# Designing a nanobody against an Acidothermus DivIVA domain-containing protein

The target, a DivIVA domain-containing protein from Acidothermus (possibly one domain of it): MHDRWQAALEAFGYALLDVENRFEQDPSNVGSFDFSFPDDLGPLPPDLAEIAERLQLRAVELQQRLRAAENAVRERRAAVRAESESLRAEREALLRARRARGAERPMPRYIDTRG

The starting nanobody: QVQLVESGGGSVQAGGSLRLSCAASGNIANTGRYGWFRQAPGKEREGVAALAVVIDKAYYADSVKGRFTVSLDNAKNTVYLQMNSLKPEDTALYYCAARGRNRSGDKLSPSSYDYWGQGTQVTVSA

The two are predicted to dock like this:
């Protein structure tokens, strides 16, 4: 059972490391951290308790960092969308004004060249 | 692929100390464990110490427990084996070994390791 607990903690540690490395390479890459321990491991051996605690704290810290990064990406995307809509609204207003000026001149006028 | 190069072997009198070094290079990002093994003439290669890298946990053969310490310097990618209170029966060719993070098997079994150095000789005289 001790060997199975050790293997599970190592797997947990690698899952953390993989997400941490991905986030360091690209902080806008906002994945979630998700890990499940086998449910038949029994009680945690006392000599592994400190290791398990360190990994758990590391996981909590990582989840907080990922959540903060996700919020930052969400805010940036909303700002870009708002700017794009503002620019589109300005272009539509400009086109509407050009049509209104064109509408004031759309009636044809004939020129009498008789003489 | 991982390359391992041992150094630090030599001759010492019983009771003395030596520190072995194992410089790791190549694709070491996926290394899950480092191990130290030894082989005396006429004997099978046996596990001495192992280090589970991601959880920083060391394991030792009963014959060296309390006398040997394994450690890793991540900045130098170098594994050390500090050997204190050396005995003549510690005389052997010492090997550094590594295995991938997904490799399973007994942490002190040579068959569980994929990459090996060429060895460094330790000789302990009475």
């Amino acid at each position: 059972m001790h060997d199975r607990w050790q293997a599970a903690l190592e797997a947990f540690g690698y899952a953390l490391l993989d997400v941490e490395n991905r986030f360091e390479q690209d902080p806008s890459n906002v994945g979630s951290f998700d890990f499940s321990f086998p449910d038949d491991l029994g009680p945690l051996p006392p000599d592994l308790a400190e290791i398990a605690e360190r990994l758990q704290l590391r996981a909590v810290e990582l989840q907080q960092r990922l959540r903060a990064a996700e919020n930052a990406v969400r805010e940036r995307r909303a700002a870009v969308r708002a700017e794009s809509e503002s620019l589109r609204a300005e272009r539509e207003a400009l086109l509407r004004a050009r049509r209104a000026r064109g509408a004031e001149r759309p009636m044809p006028r004939y020129i009498d060249t008789r003489g | 692929q991982v390359q391992l190069v041992e150094s630090g072997g030599g001759s010492v009198q019983a009771g003395g100390s030596l520190r072995l070094s194992c410089a790791a290079s190549g694709n070491i990002a996926n290394t899950g464990r480092y191990g130290w093994f030894r082989q005396a003439p006429g004997k099978e290669r046996e596990g001495v110490a192992a280090l589970a890298v991601v959880i920083d946990k060391a394991y030792y053969a009963d014959s060296v427990k309390g006398r040997f310490t394994v450690s890793l310097d991540n900045a130098k990618n170098t594994v050390y084996l500090q050997m204190n209170s050396l005995k003549p029966e510690d005389t052997a060719l010492y090997y550094c070994a590594a295995r991938g993070r997904n490799r399973s098997g007994d942490k002190l079994s040579p068959s569980s390791y994929d990459y090996w150095g060429q060895g460094t000789q330790v000789t302990v005289s009475a």

The site lies on the target's helices. It combines acidic residues (E10, D18, D47) with nonpolar and aromatic surface (including Y14, L48 and I51), and all three nanobody binding loops, CDR1 to CDR3, reach it. Numbering is sequential along each chain and follows no antibody scheme.

Every structure and outcome here is predicted, and none is measured. Each step mutates the current lead, the best design so far.

## Step 1: R33K

Q: What happens when lysine replaces arginine in CDR1?

A: R33K is predicted to be harmless but no gain, so the starting design remains the current lead. Both positive side chains form a salt bridge with target E10, which may explain the tie. Elsewhere, binder T31 gains contacts with target Y14 and L17, while binder K57 leaves target L48.

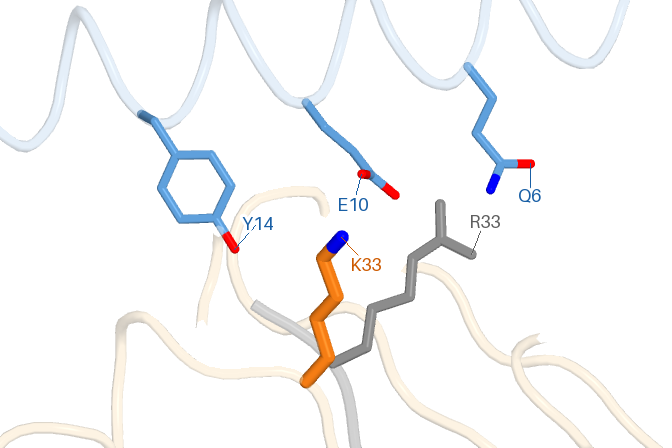
R33K beside target Q6, E10 and Y14, with the old side chain gray, the new one orange and target residues blue. The close-ups each come from a single predicted structure, whose polar contacts are dashed; a bond that most other predictions lack is treated as absent in the text.

## Step 2: V54H and I55V

Q: How do histidine and valine fare side by side in CDR2?

A: The pair is predicted to be harmless, with no advantage, and is not kept. Binder H54 covers target E10, G13 and Y14 as valine did. Binder V55 still meets target E10 and I51, but the backbone hydrogen bond to target R54 goes.

The nanobody also shifts. Its V53 backbone bonds to target R58 and its D56 pairs with target R54, while its R33 loses target E10 and its K57 loses target L48 and I51. Gains and losses may roughly cancel.

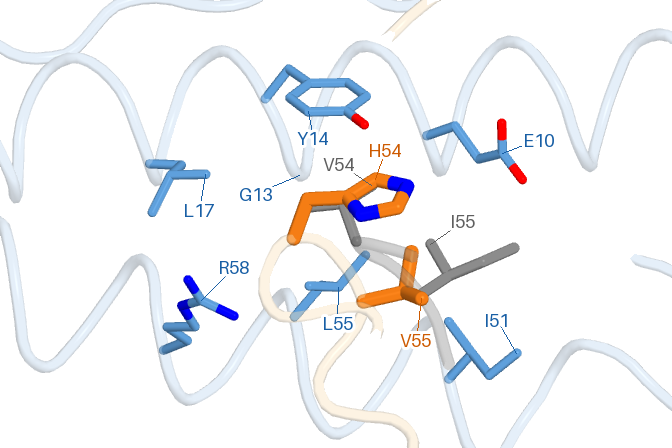
V54H and I55V with target E10, G13, Y14, I51 and R58.

## Step 3: R33Y and K57Y

Q: What if tyrosines replace positive residues in CDR1 and CDR2?

A: Together they are predicted to be helpful, and this design becomes the current lead. Binder Y33 trades the salt bridge to target E10 for a hydrogen bond and close packing. Binder Y57 likewise hydrogen-bonds to target D47 in place of a salt bridge, and still rests against target L48 and I51. A broad ring tipped with a hydroxyl plausibly suits acids set beside nonpolar surface, though neither mutation can be credited alone.

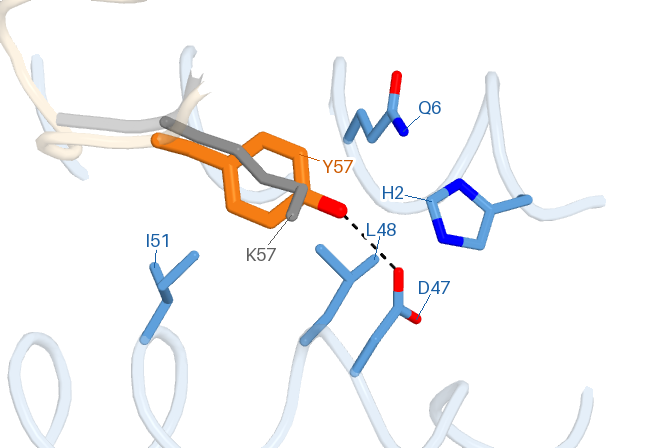
K57Y among target H2, Q6, D47, L48 and I51.

## Step 4: Y57G

Q: What does glycine do at this CDR2 position?

A: Y57G is predicted to be harmful and is dropped. Without a side chain, the position loses target D47 and L48 and only grazes target I51. Glycine probably leaves this patch uncovered, and it may loosen the loop too.

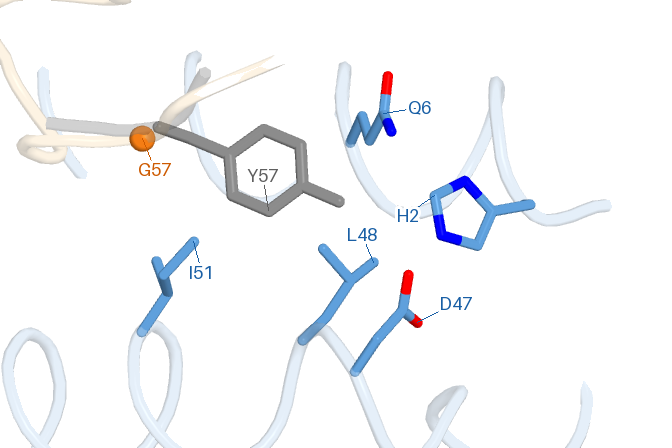
Y57G with target D47, L48 and I51.

## Step 5: Y33W, I55P, Y57I and K107N

Q: How does the design respond to these changes across all three loops?

A: The set is predicted to be very harmful, so the current lead stands. The variant cannot be placed reliably on the target, leaving its contacts unknown. Binder Y33 and Y57 lose the hydroxyls suited to target E10 and D47, and proline may distort the backbone that bonds to target R54. Binder K107 only brushed target Q6. No single mutation can be blamed.

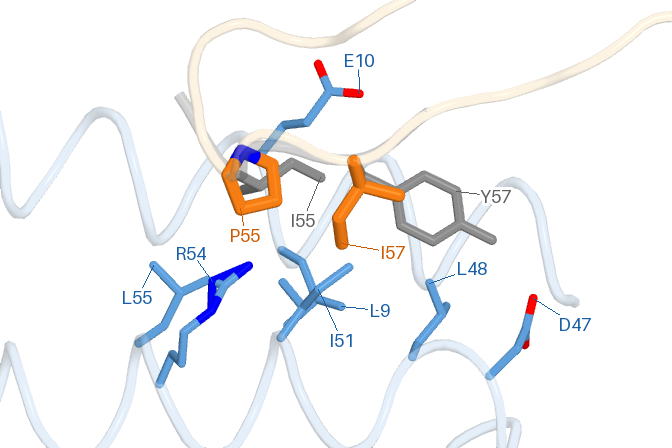
I55P and Y57I laid onto the earlier design's pose, near target L9, E10, D47, I51 and R54.

## Step 6: I55Y and R101M

Q: What follows from tyrosine in CDR2 and methionine in CDR3?

A: This pair is predicted to be strongly harmful and is discarded. No dependable arrangement of the complex emerges. In the current lead, binder I55 fits against target L9, E10 and I51, while binder R101 lies against target Y14 and forms a salt bridge with target D18. Tyrosine may crowd the first spot, and methionine has no charge for the second. Either or both could matter.

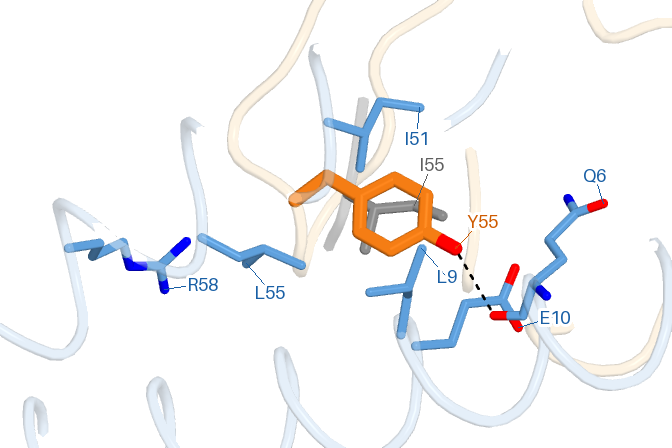
I55Y near target L9, E10 and I51.

## Step 7: V54F

Q: How does an aromatic ring compare with valine in CDR2?

A: On its own, V54F is predicted to be very harmful, and valine stays. Binder V54 nestles against target E10, G13 and Y14, whereas the variant has no trustworthy placement. Glycine leaves a shallow hollow on a helix, and the one at target G13 may be too small for phenylalanine.

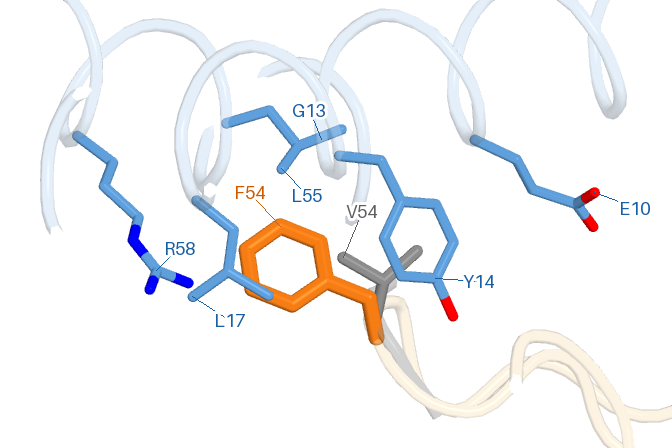
V54F beside target E10, G13, Y14 and L17.

## Step 8: R101K

Q: What comes of exchanging one positive residue for another in CDR3?

A: R101K is predicted to be severely harmful and is not adopted. Lysine keeps contact with target Y14 but loses the salt bridge to target D18. A new bridge from binder D56 to target R54 does not make up for the change. Charge alone seems insufficient: arginine's longer reach and flat, branched tip may let it engage both target residues at once.

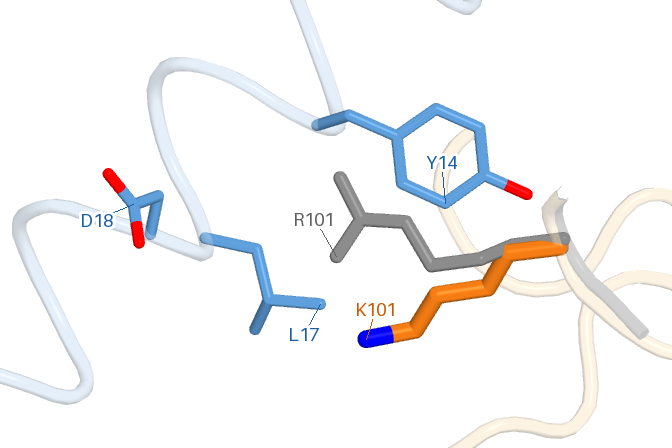
R101K with target Y14, L17 and D18.

## Step 9: G32L, I55P, Y57F and R101V

Q: What is the effect of nonpolar replacements in all three loops?

A: They are predicted to be highly harmful as a group, and none is kept. The modelled complex is too uncertain to give contacts. Binder F57 lacks a hydroxyl for target D47, and binder V101 lacks a charge for target D18. Proline again replaces binder I55, and leucine adds bulk where binder G32 skimmed target Y14. Their separate effects are unknown.

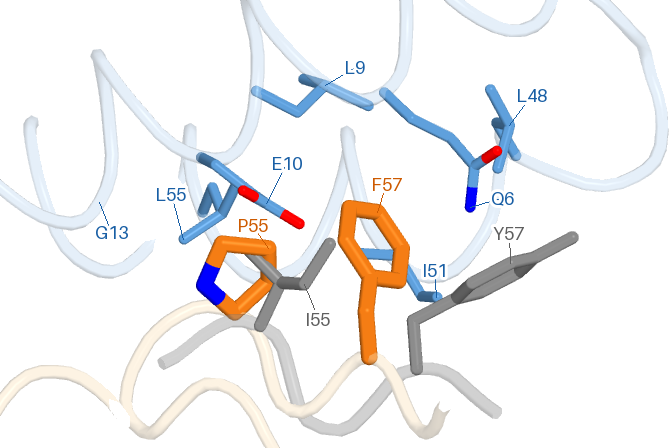
Y57F and I55P near target L9, E10, L48 and I51.

## Step 10: Y57N and K107S

Q: How do smaller polar residues fare in CDR2 and CDR3?

A: The combination is predicted to be harmful, leaving the current lead in place. Binder N57 retains target I51 but no longer reaches target D47 or L48. Binder S107 gives up lysine's faint contact with target Q6. The resemblance to Y57G points toward the missing tyrosine, although this step does not isolate it.

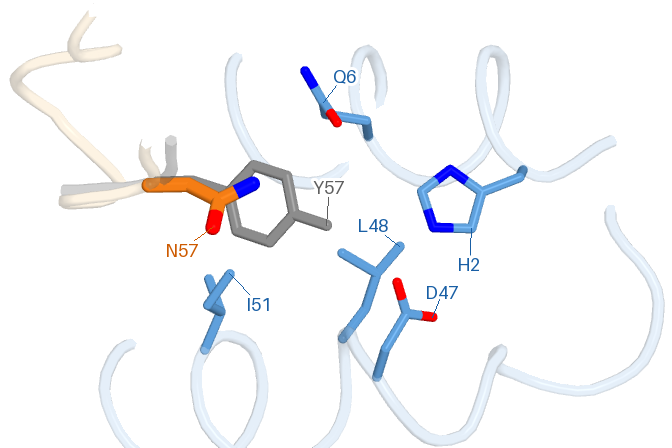
Y57N with target D47, L48 and I51.

## Step 11: V54I

Q: What does one more carbon do at this CDR2 position?

A: V54I is predicted to be helpful and joins the current lead. Isoleucine meets the same target residues as valine, E10, G13 and Y14, so the contacts alone do not explain the gain. It may fill the hollow more snugly while avoiding the bulk of phenylalanine.

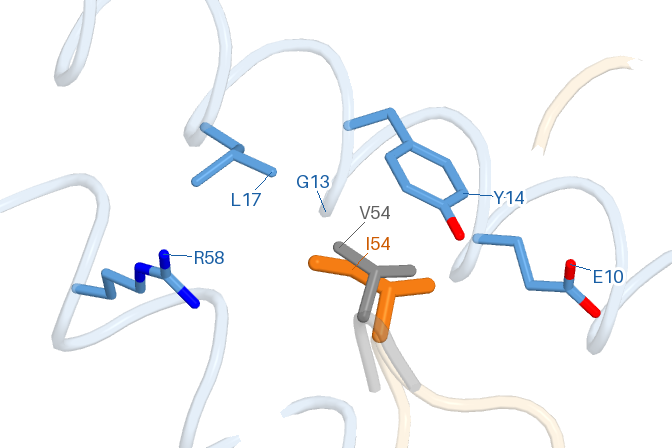
V54I beside target E10, G13, Y14 and L17.

## Step 12: R101E

Q: What happens when this CDR3 charge is reversed?

A: The reversal is predicted to be very harmful, so arginine remains. Glutamate still lies against target Y14, but the salt bridge is gone, and target D18 probably repels it. Elsewhere, binder Y59 gains a hydrogen bond to target E10, while binder Y33 loses its packing there.

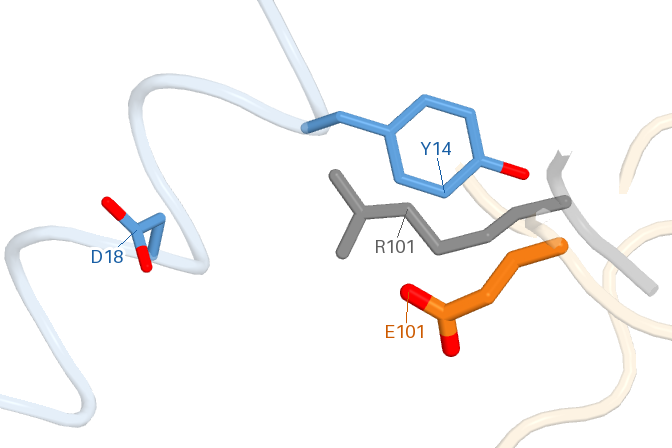
R101E with target Y14 and D18.

## Step 13: G100N

Q: What if asparagine replaces a glycine in CDR3?

A: G100N is predicted to be harmless, leaving the design about level, and is not carried forward from this step. Neither residue makes lasting contact with the target, which fits the lack of effect.

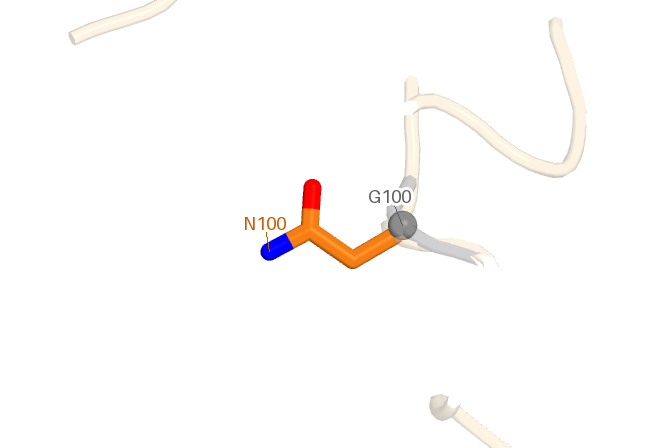
G100N, with no target residue near enough to be drawn.

## Step 14: A29S, Y59H, R99I and G100N

Q: How does G100N fare alongside another mutation in each loop?

A: This set is predicted to be helpful, and all four mutations enter the current lead. In CDR2, histidine gives up the hydrogen bond and packing that binder Y59 made with target Q6. Binder positions 29 in CDR1 and 99 and 100 in CDR3 have no persistent target contact before or after.

The contacts therefore do not explain the gain. A change in loop shape is possible, but no mutation can take the credit, and G100N alone made little difference.

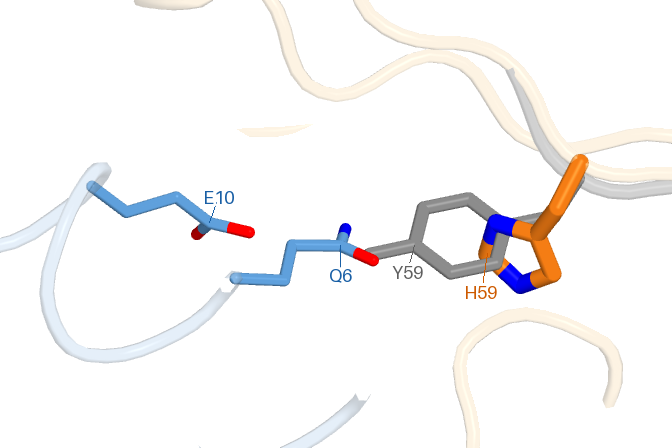
Y59H near target Q6 and E10.

## Step 15: R101V

Q: What does a short, branched side chain do here in CDR3?

A: R101V is predicted to be strongly harmful and is set aside. Valine holds neither target Y14 nor target D18, probably because it lacks both reach and charge. Binder N30, T31 and A52 gain contacts with target L17, Y14 and E10 respectively, but these do not compensate.

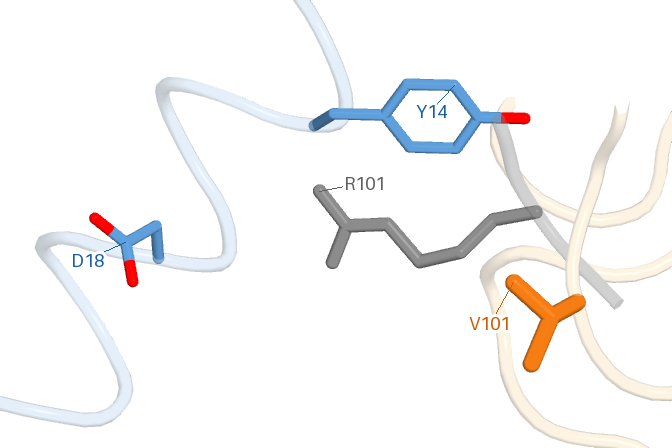
R101V with target Y14 and D18.

## Step 16: G32P, Y33W, I55V and R101W

Q: What results from a proline, a valine and two tryptophans across the loops?

A: Taken together they are predicted to be very harmful, and the current lead is unchanged. No reliable binding geometry is found. Tryptophan cannot reproduce the salt bridge from binder R101 to target D18, and may disrupt the hydrogen bonds from binder Y33 to target Q6 and E10. Proline could strain CDR1, while valine shortens binder I55. The damage cannot be assigned to any one change.

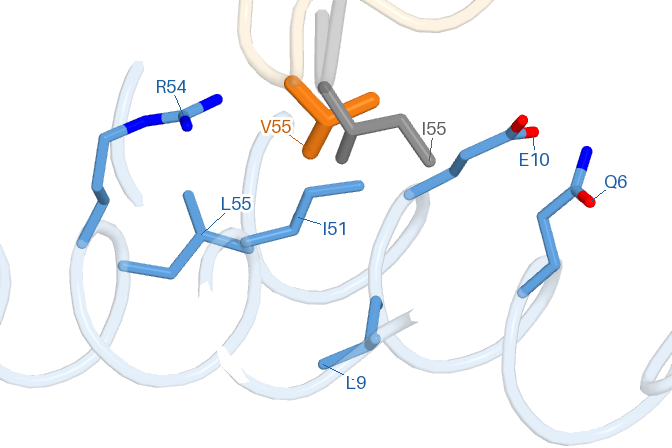
I55V among target L9, E10, I51 and R54.

## The final design

The best design overall comes from step 14: QVQLVESGGGSVQAGGSLRLSCAASGNISNTGYYGWFRQAPGKEREGVAALAVIIDYAHYADSVKGRFTVSLDNAKNTVYLQMNSLKPEDTALYYCAAINRNRSGDKLSPSSYDYWGQGTQVTVSA

It carries A29S, R33Y, V54I, K57Y, Y59H, R99I and G100N. It is predicted to be far better than the starting nanobody, and its interface is modelled with confidence.

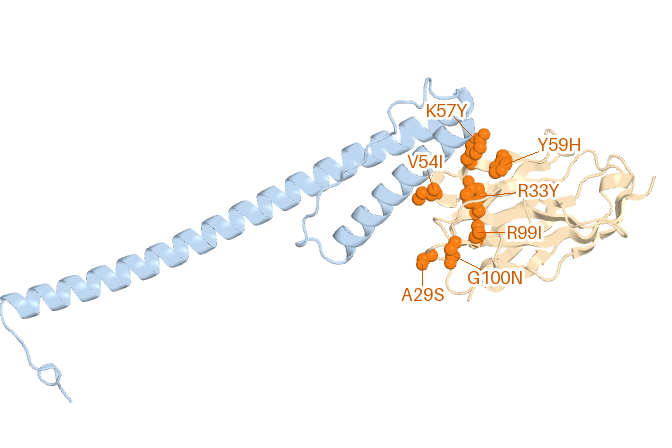
The whole final complex, with the target pale blue, the binder pale orange and side chains that differ from the start as orange spheres.

## What this target wants from a binder

The predictions favor an interface carried by binder positions 33, 54, 55, 57 and 101. The clearest preference is arginine at 101, lying against target Y14 and pairing with target D18.

At binder positions 33 and 57 they favor tyrosines, which combine packing with hydrogen bonds. In the final model, binder Y33 bonds to target Q6 and E10. Binder Y57 bonds to target H2 and D47 and also covers target Q6, L48 and I51.

Between them, medium-sized, branched nonpolar residues are favored. Binder I54 fits against target E10, G13, Y14 and L17. Binder I55 meets target L9, E10 and I51 and bonds through its backbone to target R54, though it is never mutated alone, so its requirements are less certain.

The predictions argue against replacing binder R101, even with lysine, against phenylalanine at 54, and against small residues at 57. Proline or tyrosine at binder position 55 also calls for caution, with the evidence coming only from combined mutations.